Researcher: The target is a periplasmic protein from Campylobacter, possibly just one domain of it. The site is a helical surface that mixes hydrophobic and charged side chains, and the binder is a nanobody.

Target sequence: MRKILIFCALGALALGAQNACEEYVKQSKIYLNELYETKSKQLKDDPQAFRLFELKFSELQKAQEGQAALIIQSGDEKFCERESAKIKSMLDEMRAEKAQK

Starting nanobody: QVQLVESGGGLVQAGGSLRLSCAASGFTFFFFTIAWFRRAPGKEREFVAAIIGYDGSTYYADSVKGRFTISRDHAKNTVSLQMNSLRPEDTAVYYCAARDPLVGDESRASSYKYWGQGTRVTVSA

Predicted starting complex, target first:
């Protein structure tokens, strides 16, 4: 079953098209927050590893802010829809791994 | 689900070139470190090259420095390995792998979570 047929039948395409790149940026920030929380818990008893993680996380967060600006400016809705779906899949996997504990 | 698929392998004469490609589904390379590893007949898997998705930093095994170039295509969400000046000892199955960019050693295979099935490269003398 093609997503575009369901999308047209439900009218969701018009909403998704206007907010696709904002949705990608929103989901990317949610992913980063959950990643930070997960790694912080994993490294709480290793201060040296935690400091290294925080330095690399700060680099990743800054890079994501730069990507977000470019993505919003581009307005490439098809790209943003595909990448949003990927981020949501990555979030689902991380949350499933946490739930197994 | 995350899936990695390699392509571009084949037979080439020594001194020749090949370009390998790695395509991902189910995730964006921006949030990962992507690497190439290889396994020669009768040997253990060895590190070839890595690229950090978010900043494009690259790492190479000494045996391939100056001959191989790892690169990322943002628009296609692919990672490529350009292999120049190929030698018979480069003959191997080449694997694409992905890991969290915030932990682990880029050259250590055990730090990589996702793996492709591999593409064969044969370099004849």
């Amino acid at each position: 079953m093609r997503k575009i047929l369901i999308f047209c039948a439900l009218g969701a395409l018009a909403l998704g098209a206007q907010n696709a790149c904002e949705e990608y940026v929103k989901q990317s920030k949610i992913y980063l927050n959950e990643l930070y929380e997960t790694k912080s818990k994993q490294l709480k008893d290793d201060p040296q590893a935690f400091r290294l993680f925080e330095l690399k996380f700060s680099e990743l967060q800054k890079a994501q802010e730069g990507q977000a600006a470019l993505i919003i400016q581009s307005g490439d809705e098809k790209f943003c829809e595909r990448e949003s779906a990927k981020i949501k899949s990555m979030l689902d996997e991380m949350r499933a791994e946490k739930a197994q504990k | 689900q995350v899936q990695l698929v390699e392509s571009g392998g084949g037979l080439v004469q020594a001194g020749g070139s090949l370009r390998l490609s790695c395509a991902a589904s189910g995730f964006t390379f921006f949030f990962f470190t992507i690497a190439w590893f290889r396994r020669a007949p009768g040997k253990e898997r060895e590190f070839v090259a890595a690229i950090i998705g978010y900043d494009g930093s690259t790492y190479y095994a000494d045996s391939v420095k100056g001959r191989f170039t790892i690169s990322r295509d943002h628009a296609k969400n692919t990672v490529s390995l350009q292999m120049n000046s190929l030698r018979p000892e480069d003959t191997a199955v080449y694997y694409c792998a992905a890991r969290d960019p915030l932990v682990g050693d880029e050259s250590r295979a055990s730090s990589y979570k996702y793996w492709g099935q591999g593409t064969r490269v044969t370099v004849s003398a």

Modeller: All structures and binding effects here are predictions from computer-modelled interfaces, not measurements. Residues are numbered sequentially along each chain, not by an antibody scheme.

Researcher: The first round makes F31N and F32L in the nanobody's CDR1. What happens?

Modeller: The pair is expected to reduce affinity sharply. Binder F31 lies against target S28, Y31, L32, L60, Q64, I87 and M90, and binder F32 also touches that methionine. The mutant has no reliable placement. A small polar asparagine probably suits this largely hydrophobic patch poorly, though the two effects cannot be separated. The starting design stays.

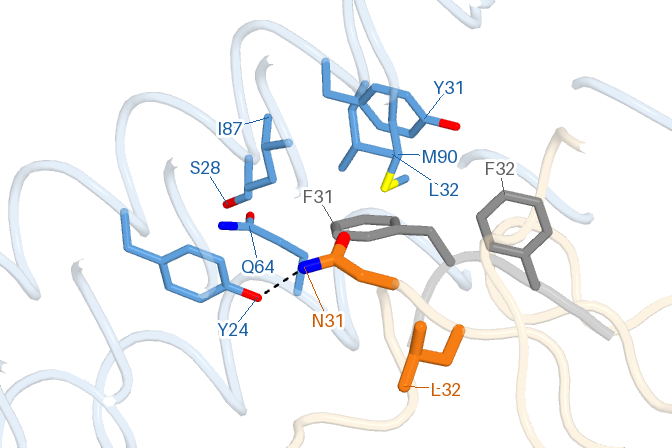
F31N and F32L near target Y31, L32, I87 and M90, with old side chains gray, new ones orange and target residues blue. Throughout, dashed lines are the polar contacts of just the one model drawn; the text follows the consensus of the predictions, so the two can differ.

Researcher: What about T28N in CDR1 with L102Q in CDR3?

Modeller: That variant is predicted to bind far worse and is dropped. Binder T28 hydrogen-bonds to target E83 and touches I87 and M90, while binder L102 nestles among target L35, F53, K56, F57 and L60. The new contacts are uncertain, but burying a polar amide where leucine sat could be costly.

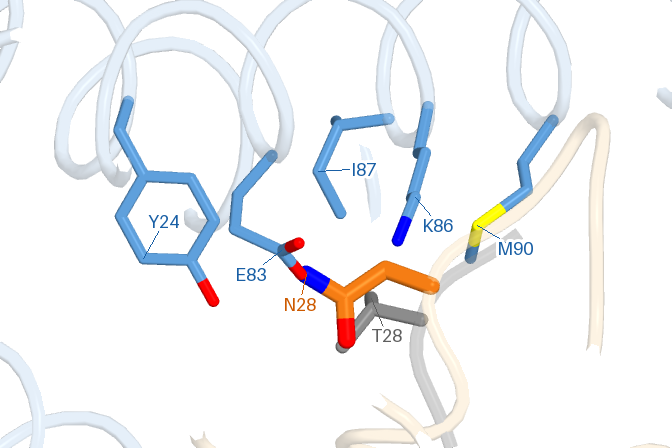
T28N laid onto the earlier pose, near target E83, I87 and M90.

Researcher: And T28H together with F31T?

Modeller: It ranks far lower than the start, which we keep. The mutations replace both the threonine bonded to target E83 and the ring lying against target Y31, I87 and M90, and no convincing complex emerges. Threonine may be too small to fill the ring's space, although the histidine could also contribute.

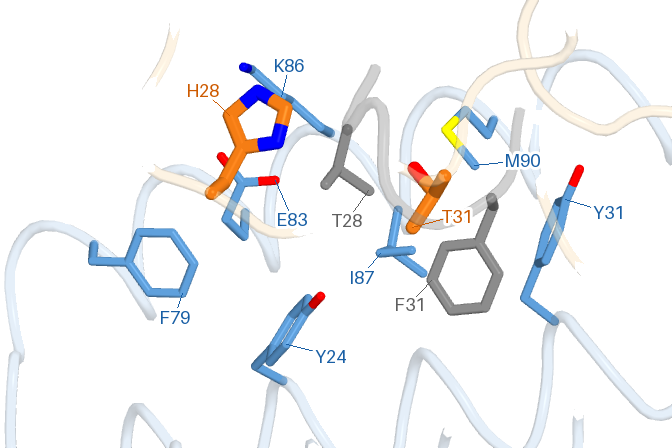
F31T and T28H beside target Y31, E83, I87 and M90.

Researcher: How does Y54T, in CDR2, do alone?

Modeller: It ranks about the same, so it is not adopted. Binder Y54 hydrogen-bonds to target E59 and rests against E59, L60 and A63, whereas threonine reaches only A63. Elsewhere, binder P101 gains contact with target L60, and binder F31 loses target I87. The tyrosine seems dispensable, perhaps because the packing around it readjusts.

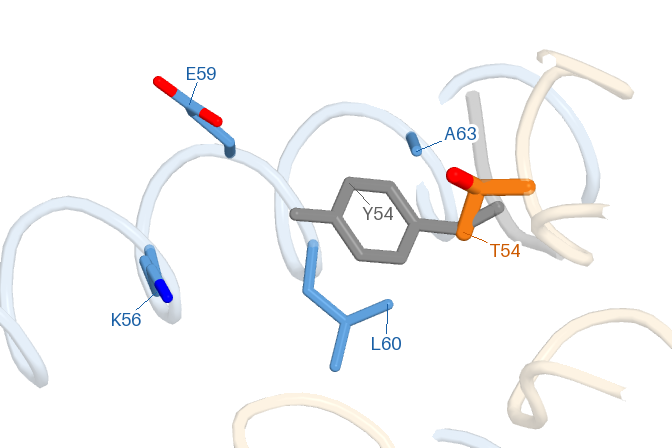
Y54T beside target E59, L60 and A63.

Researcher: What comes of T28I with Y114K in CDR3?

Modeller: This is expected to be a much weaker binder, and it is set aside. Both mutations remove hydrogen-bonding side chains: binder T28 pairs with target E83, and binder Y114 bonds to and leans on target E93. With no dependable pose for the variant, this round cannot tell us which loss matters.

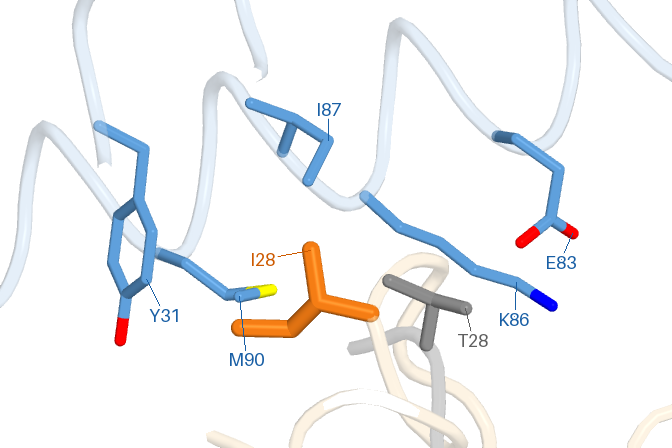
T28I superposed on the earlier pose, near target E83, K86, I87 and M90.

Researcher: What does Y54D do?

Modeller: It is computed to be highly unfavorable, so tyrosine stays. The variant cannot be placed with confidence, but the original side chain sits against target E59. Since threonine is tolerated here, losing the ring is an unlikely explanation. Repulsion between the new aspartate and that glutamate fits better.

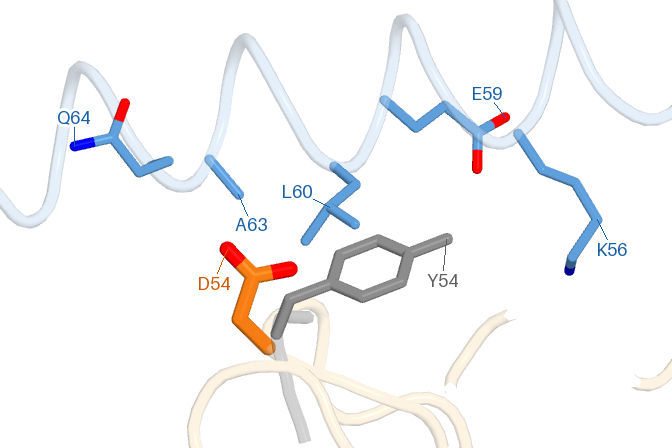
Y54D laid onto the earlier pose, near target K56, E59 and L60.

Researcher: Suppose F31L is combined with Y54Q?

Modeller: Predicted binding is far worse, and neither is kept. Leucine is hydrophobic but may not cover target Y31, L32, L60 and M90 as phenylalanine does. Glutamine meanwhile replaces the tyrosine bonded to target E59. The new arrangement is unresolved, so either could be responsible.

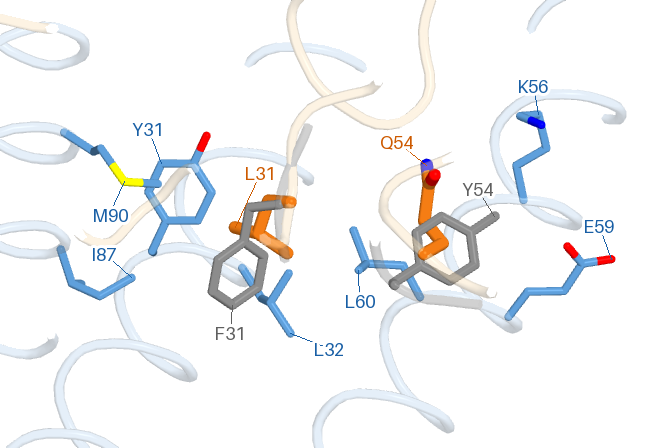
F31L and Y54Q on the earlier pose, with target Y31, L32, E59, L60 and M90.

Researcher: How about K113H and Y114H in CDR3?

Modeller: Together they are expected to reduce affinity greatly, leaving the start in place. Binder K113 forms a salt bridge with target E97, beside the hydrogen bond from binder Y114 to target E93. Histidine is shorter than both and mostly uncharged, so it plausibly serves these glutamates poorly, though there is no trustworthy pose to show it.

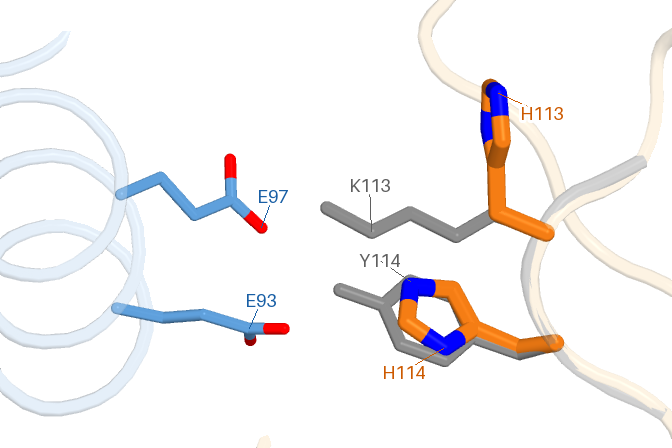
K113H and Y114H overlaid on the earlier pose, with target E93 and E97.

Researcher: What is the result for F30Y in CDR1 plus L102M?

Modeller: The pair ranks far lower and is discarded. Binder F30 lies along target A63, Q64 and Q67, and binder L102 fills the patch around target L35, F53 and F57. Although both mutations look conservative, no clear binding mode remains. The added hydroxyl or the longer, more flexible methionine may upset a close fit.

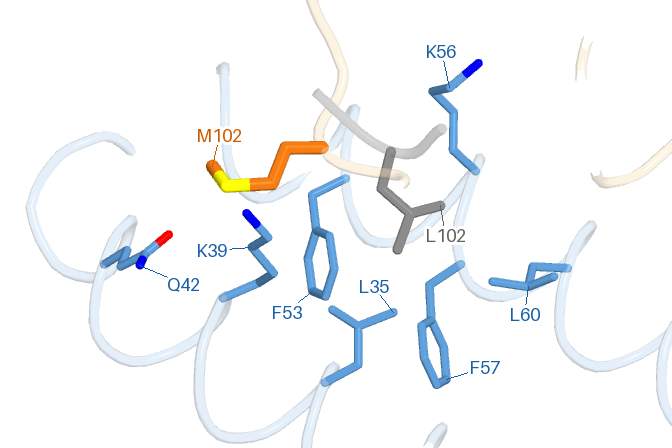
L102M placed on the earlier pose, among target L35, F53, F57 and L60.

Researcher: And F30W by itself?

Modeller: Tryptophan is predicted to bind much worse, so phenylalanine remains. The packing against target A63, Q64 and Q67 gives way to an uncertain pose. My inference is that the larger ring system does not fit against this stretch of helix, and that being aromatic is not enough.

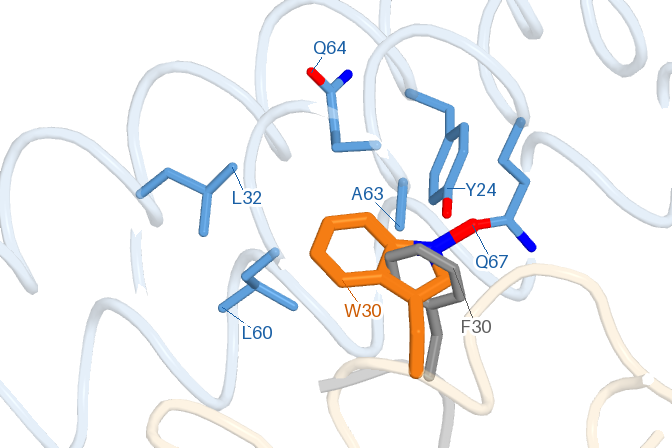
F30W near target L60, A63, Q64 and Q67.

Researcher: What does K113T give?

Modeller: A much weaker binder is expected, and the lysine is retained. Threonine has neither the reach nor the charge to reproduce the salt bridge with target E97, and the variant finds no settled position. As a single mutation, it suggests that a long, positive side chain matters here.

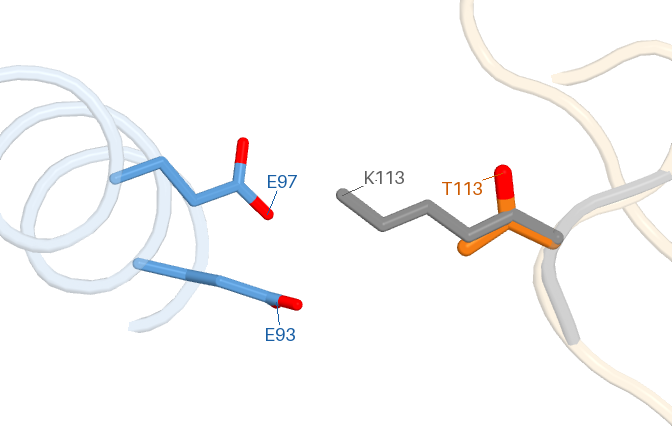
K113T laid onto the earlier pose, beside target E93 and E97.

Researcher: How does F30W fare alongside F31M?

Modeller: That combination is computed to be strongly unfavorable and is not kept. It replaces the neighboring rings that span the target from Q67 to M90, with no credible new contacts. F30W already produces a large drop alone, so we learn only that methionine does not rescue it.

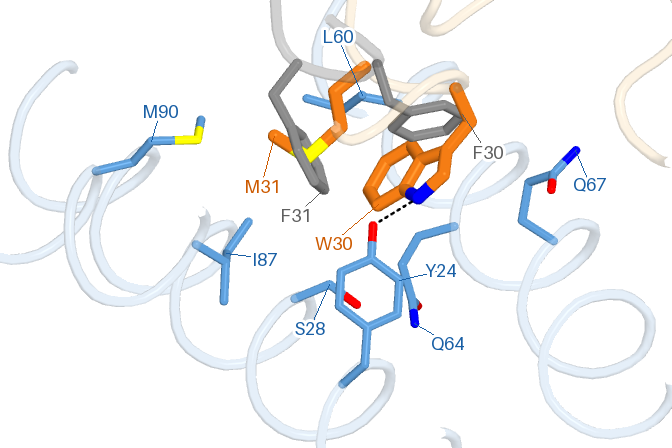
F30W and F31M near target L60, Q64, Q67 and M90.

Researcher: And histidine at both positions, F30H and F31H?

Modeller: It ranks far lower than the start, still the best design so far. The modelled placement is unreliable. Histidine keeps a flat ring but is smaller and more polar than phenylalanine, probably a poor match for target L32, L60, I87 and M90 around binder position 31. Each mutation's share is unknown.

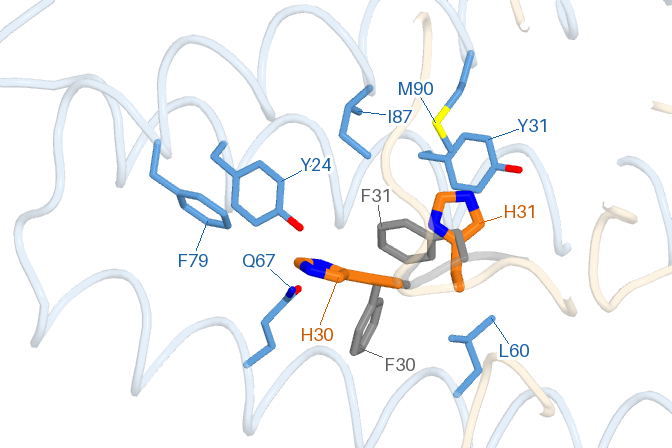
F30H and F31H on the earlier pose, near target Y31, L60, Q67 and I87.

Researcher: What happens with I34M in CDR1 and D55N in CDR2?

Modeller: These are expected to enhance affinity, and both are carried forward. Binder D55 sits near target E59, another negative charge, while the neutral asparagine makes no lasting contact. Binder E106 also gains a salt bridge with target K56. Relief of repulsion is a plausible cause. Binder residue 34 has no persistent target contact either way, but an indirect effect cannot be excluded.

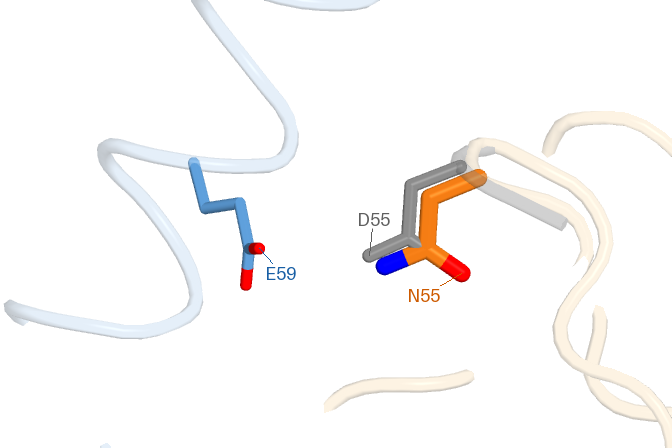
D55N beside target E59.

Researcher: On that background, what do F27Y in CDR1 and N55R do?

Modeller: The variant is predicted to bind far worse than the best design so far, so both are dropped. Beforehand, binder F27 rests on target M90 and binder N55 has no regular partner. Afterward, the pose is uncertain. Arginine might seem suited to nearby target E59, but its bulk or the tyrosine's hydroxyl could interfere. The contacts do not settle it.

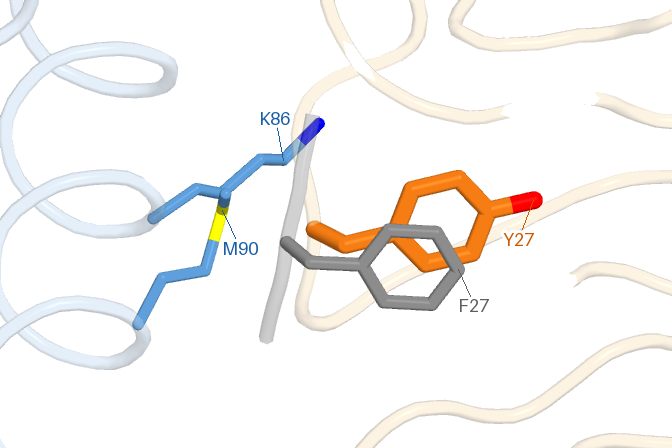
F27Y beside target K86 and M90.

Researcher: How does G104V in CDR3 turn out?

Modeller: It is predicted to bind better and joins the best design so far. Glycine only grazes target K56, whereas valine packs against target L52. The salt bridge from binder E106 to target K56 disappears in this model, so the added hydrophobic contact appears to outweigh it. Valine may also stiffen the loop.

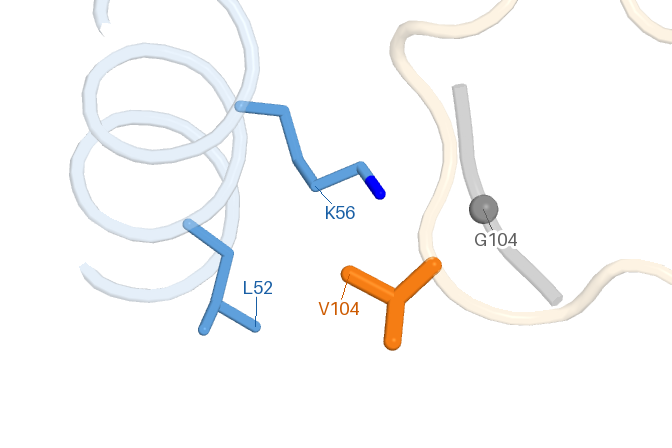
G104V near target L52 and K56, with the old binder laid onto the new pose.

Researcher: What about T28Y?

Modeller: It ranks far lower, and threonine stays. Tyrosine contacts target Y24 and E83 and hydrogen-bonds to Q67, but gives up threonine's hydrogen bond to E83 and its packing against I87 and M90. The large ring seems to point away from that hydrophobic spot, and its new contacts apparently do not compensate.

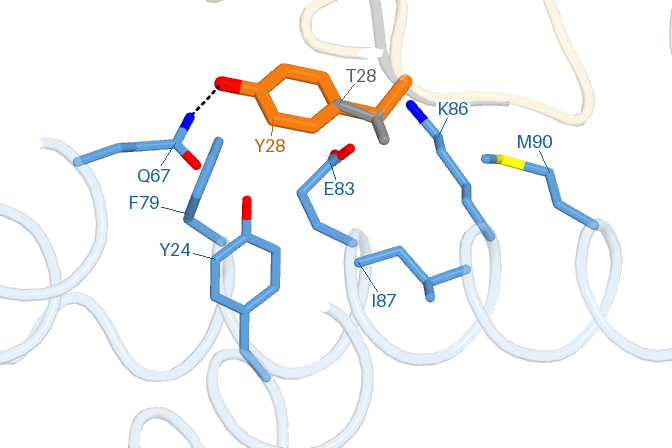
T28Y among target Y24, Q67, E83, I87 and M90.

Researcher: What is the effect of F32Y?

Modeller: Predicted affinity is essentially unchanged, so phenylalanine is kept. Either ring lies against target M90, and the hydroxyl picks up no new partner. This position seems to have room for it without benefiting.

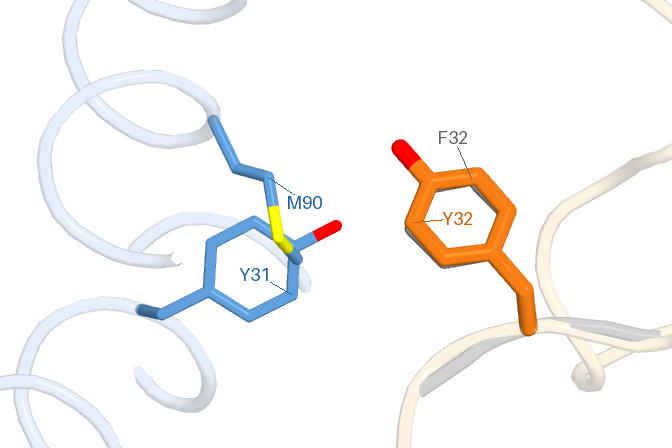
F32Y beside target Y31 and M90.

Researcher: And T28I with P101A in CDR3?

Modeller: This is expected to be a stronger binder, and both mutations are kept. Isoleucine loses the hydrogen bond to target E83 but holds on to I87 and M90 and adds packing against Y24, E83 and K86. Binder P101 brushes target K56 and L60, while alanine brushes only K56. Nearby, binder D100 now packs against target L35 and K39, and binder L102 also reaches K39.

A fuller hydrophobic fit at position 28, a CDR3 freed from proline, or both could explain the gain. It also suggests that Y114K was the liability in the earlier T28I pair, although the backgrounds differ.

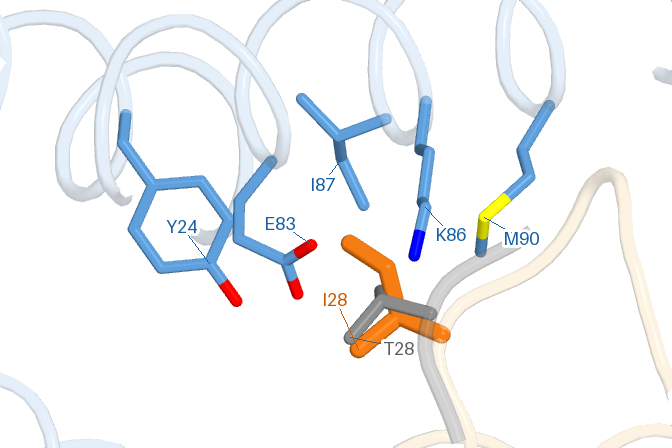
T28I among target Y24, E83, K86, I87 and M90.

Researcher: Which design comes out best overall?

Modeller: The one carrying T28I, I34M, D55N, P101A and G104V. It is predicted to bind far better than the start, with a confidently modelled interface. In that model, binder V104 touches target A49, L52 and F53, and target K56 has both a backbone hydrogen bond from binder V103 and its salt bridge with binder E106 again.

Final nanobody: QVQLVESGGGLVQAGGSLRLSCAASGFIFFFFTMAWFRRAPGKEREFVAAIIGYNGSTYYADSVKGRFTISRDHAKNTVSLQMNSLRPEDTAVYYCAARDALVVDESRASSYKYWGQGTRVTVSA

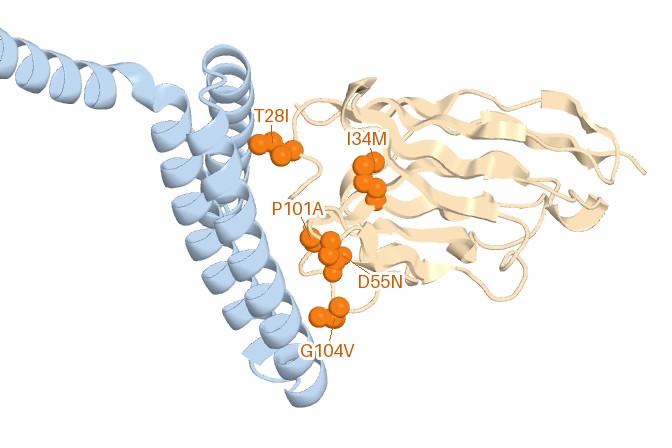
The whole final complex, with the target pale blue, the binder pale orange and side chains that differ from the start as orange spheres.

Researcher: So what does this target want from a binder?

Modeller: The predictions favor closely fitted hydrophobic side chains. In CDR1, that means phenylalanine at 30 and 31, against the target surface around L60, Q64 and I87, with rings at 27 and 32 on target M90. Position 28 appears to suit a compact, branched residue such as isoleucine. In CDR3, they favor leucine at 102 against target L35, F53 and F57, and valine at 104 against target L52.

Around that core, they favor complementary polar groups: binder K113 and Y114 facing target E93 and E97, and binder D100 and E106 facing target K39 and K56. Near target E59, they lean toward neutral residues, with tyrosine or threonine at binder position 54 and asparagine at 55.

They argue against negative charge beside target E59, oversized rings at binder positions 28 and 30, and removing binder K113. Polar replacements at binder positions 31 and 102 also look risky, though that evidence comes only from paired mutations.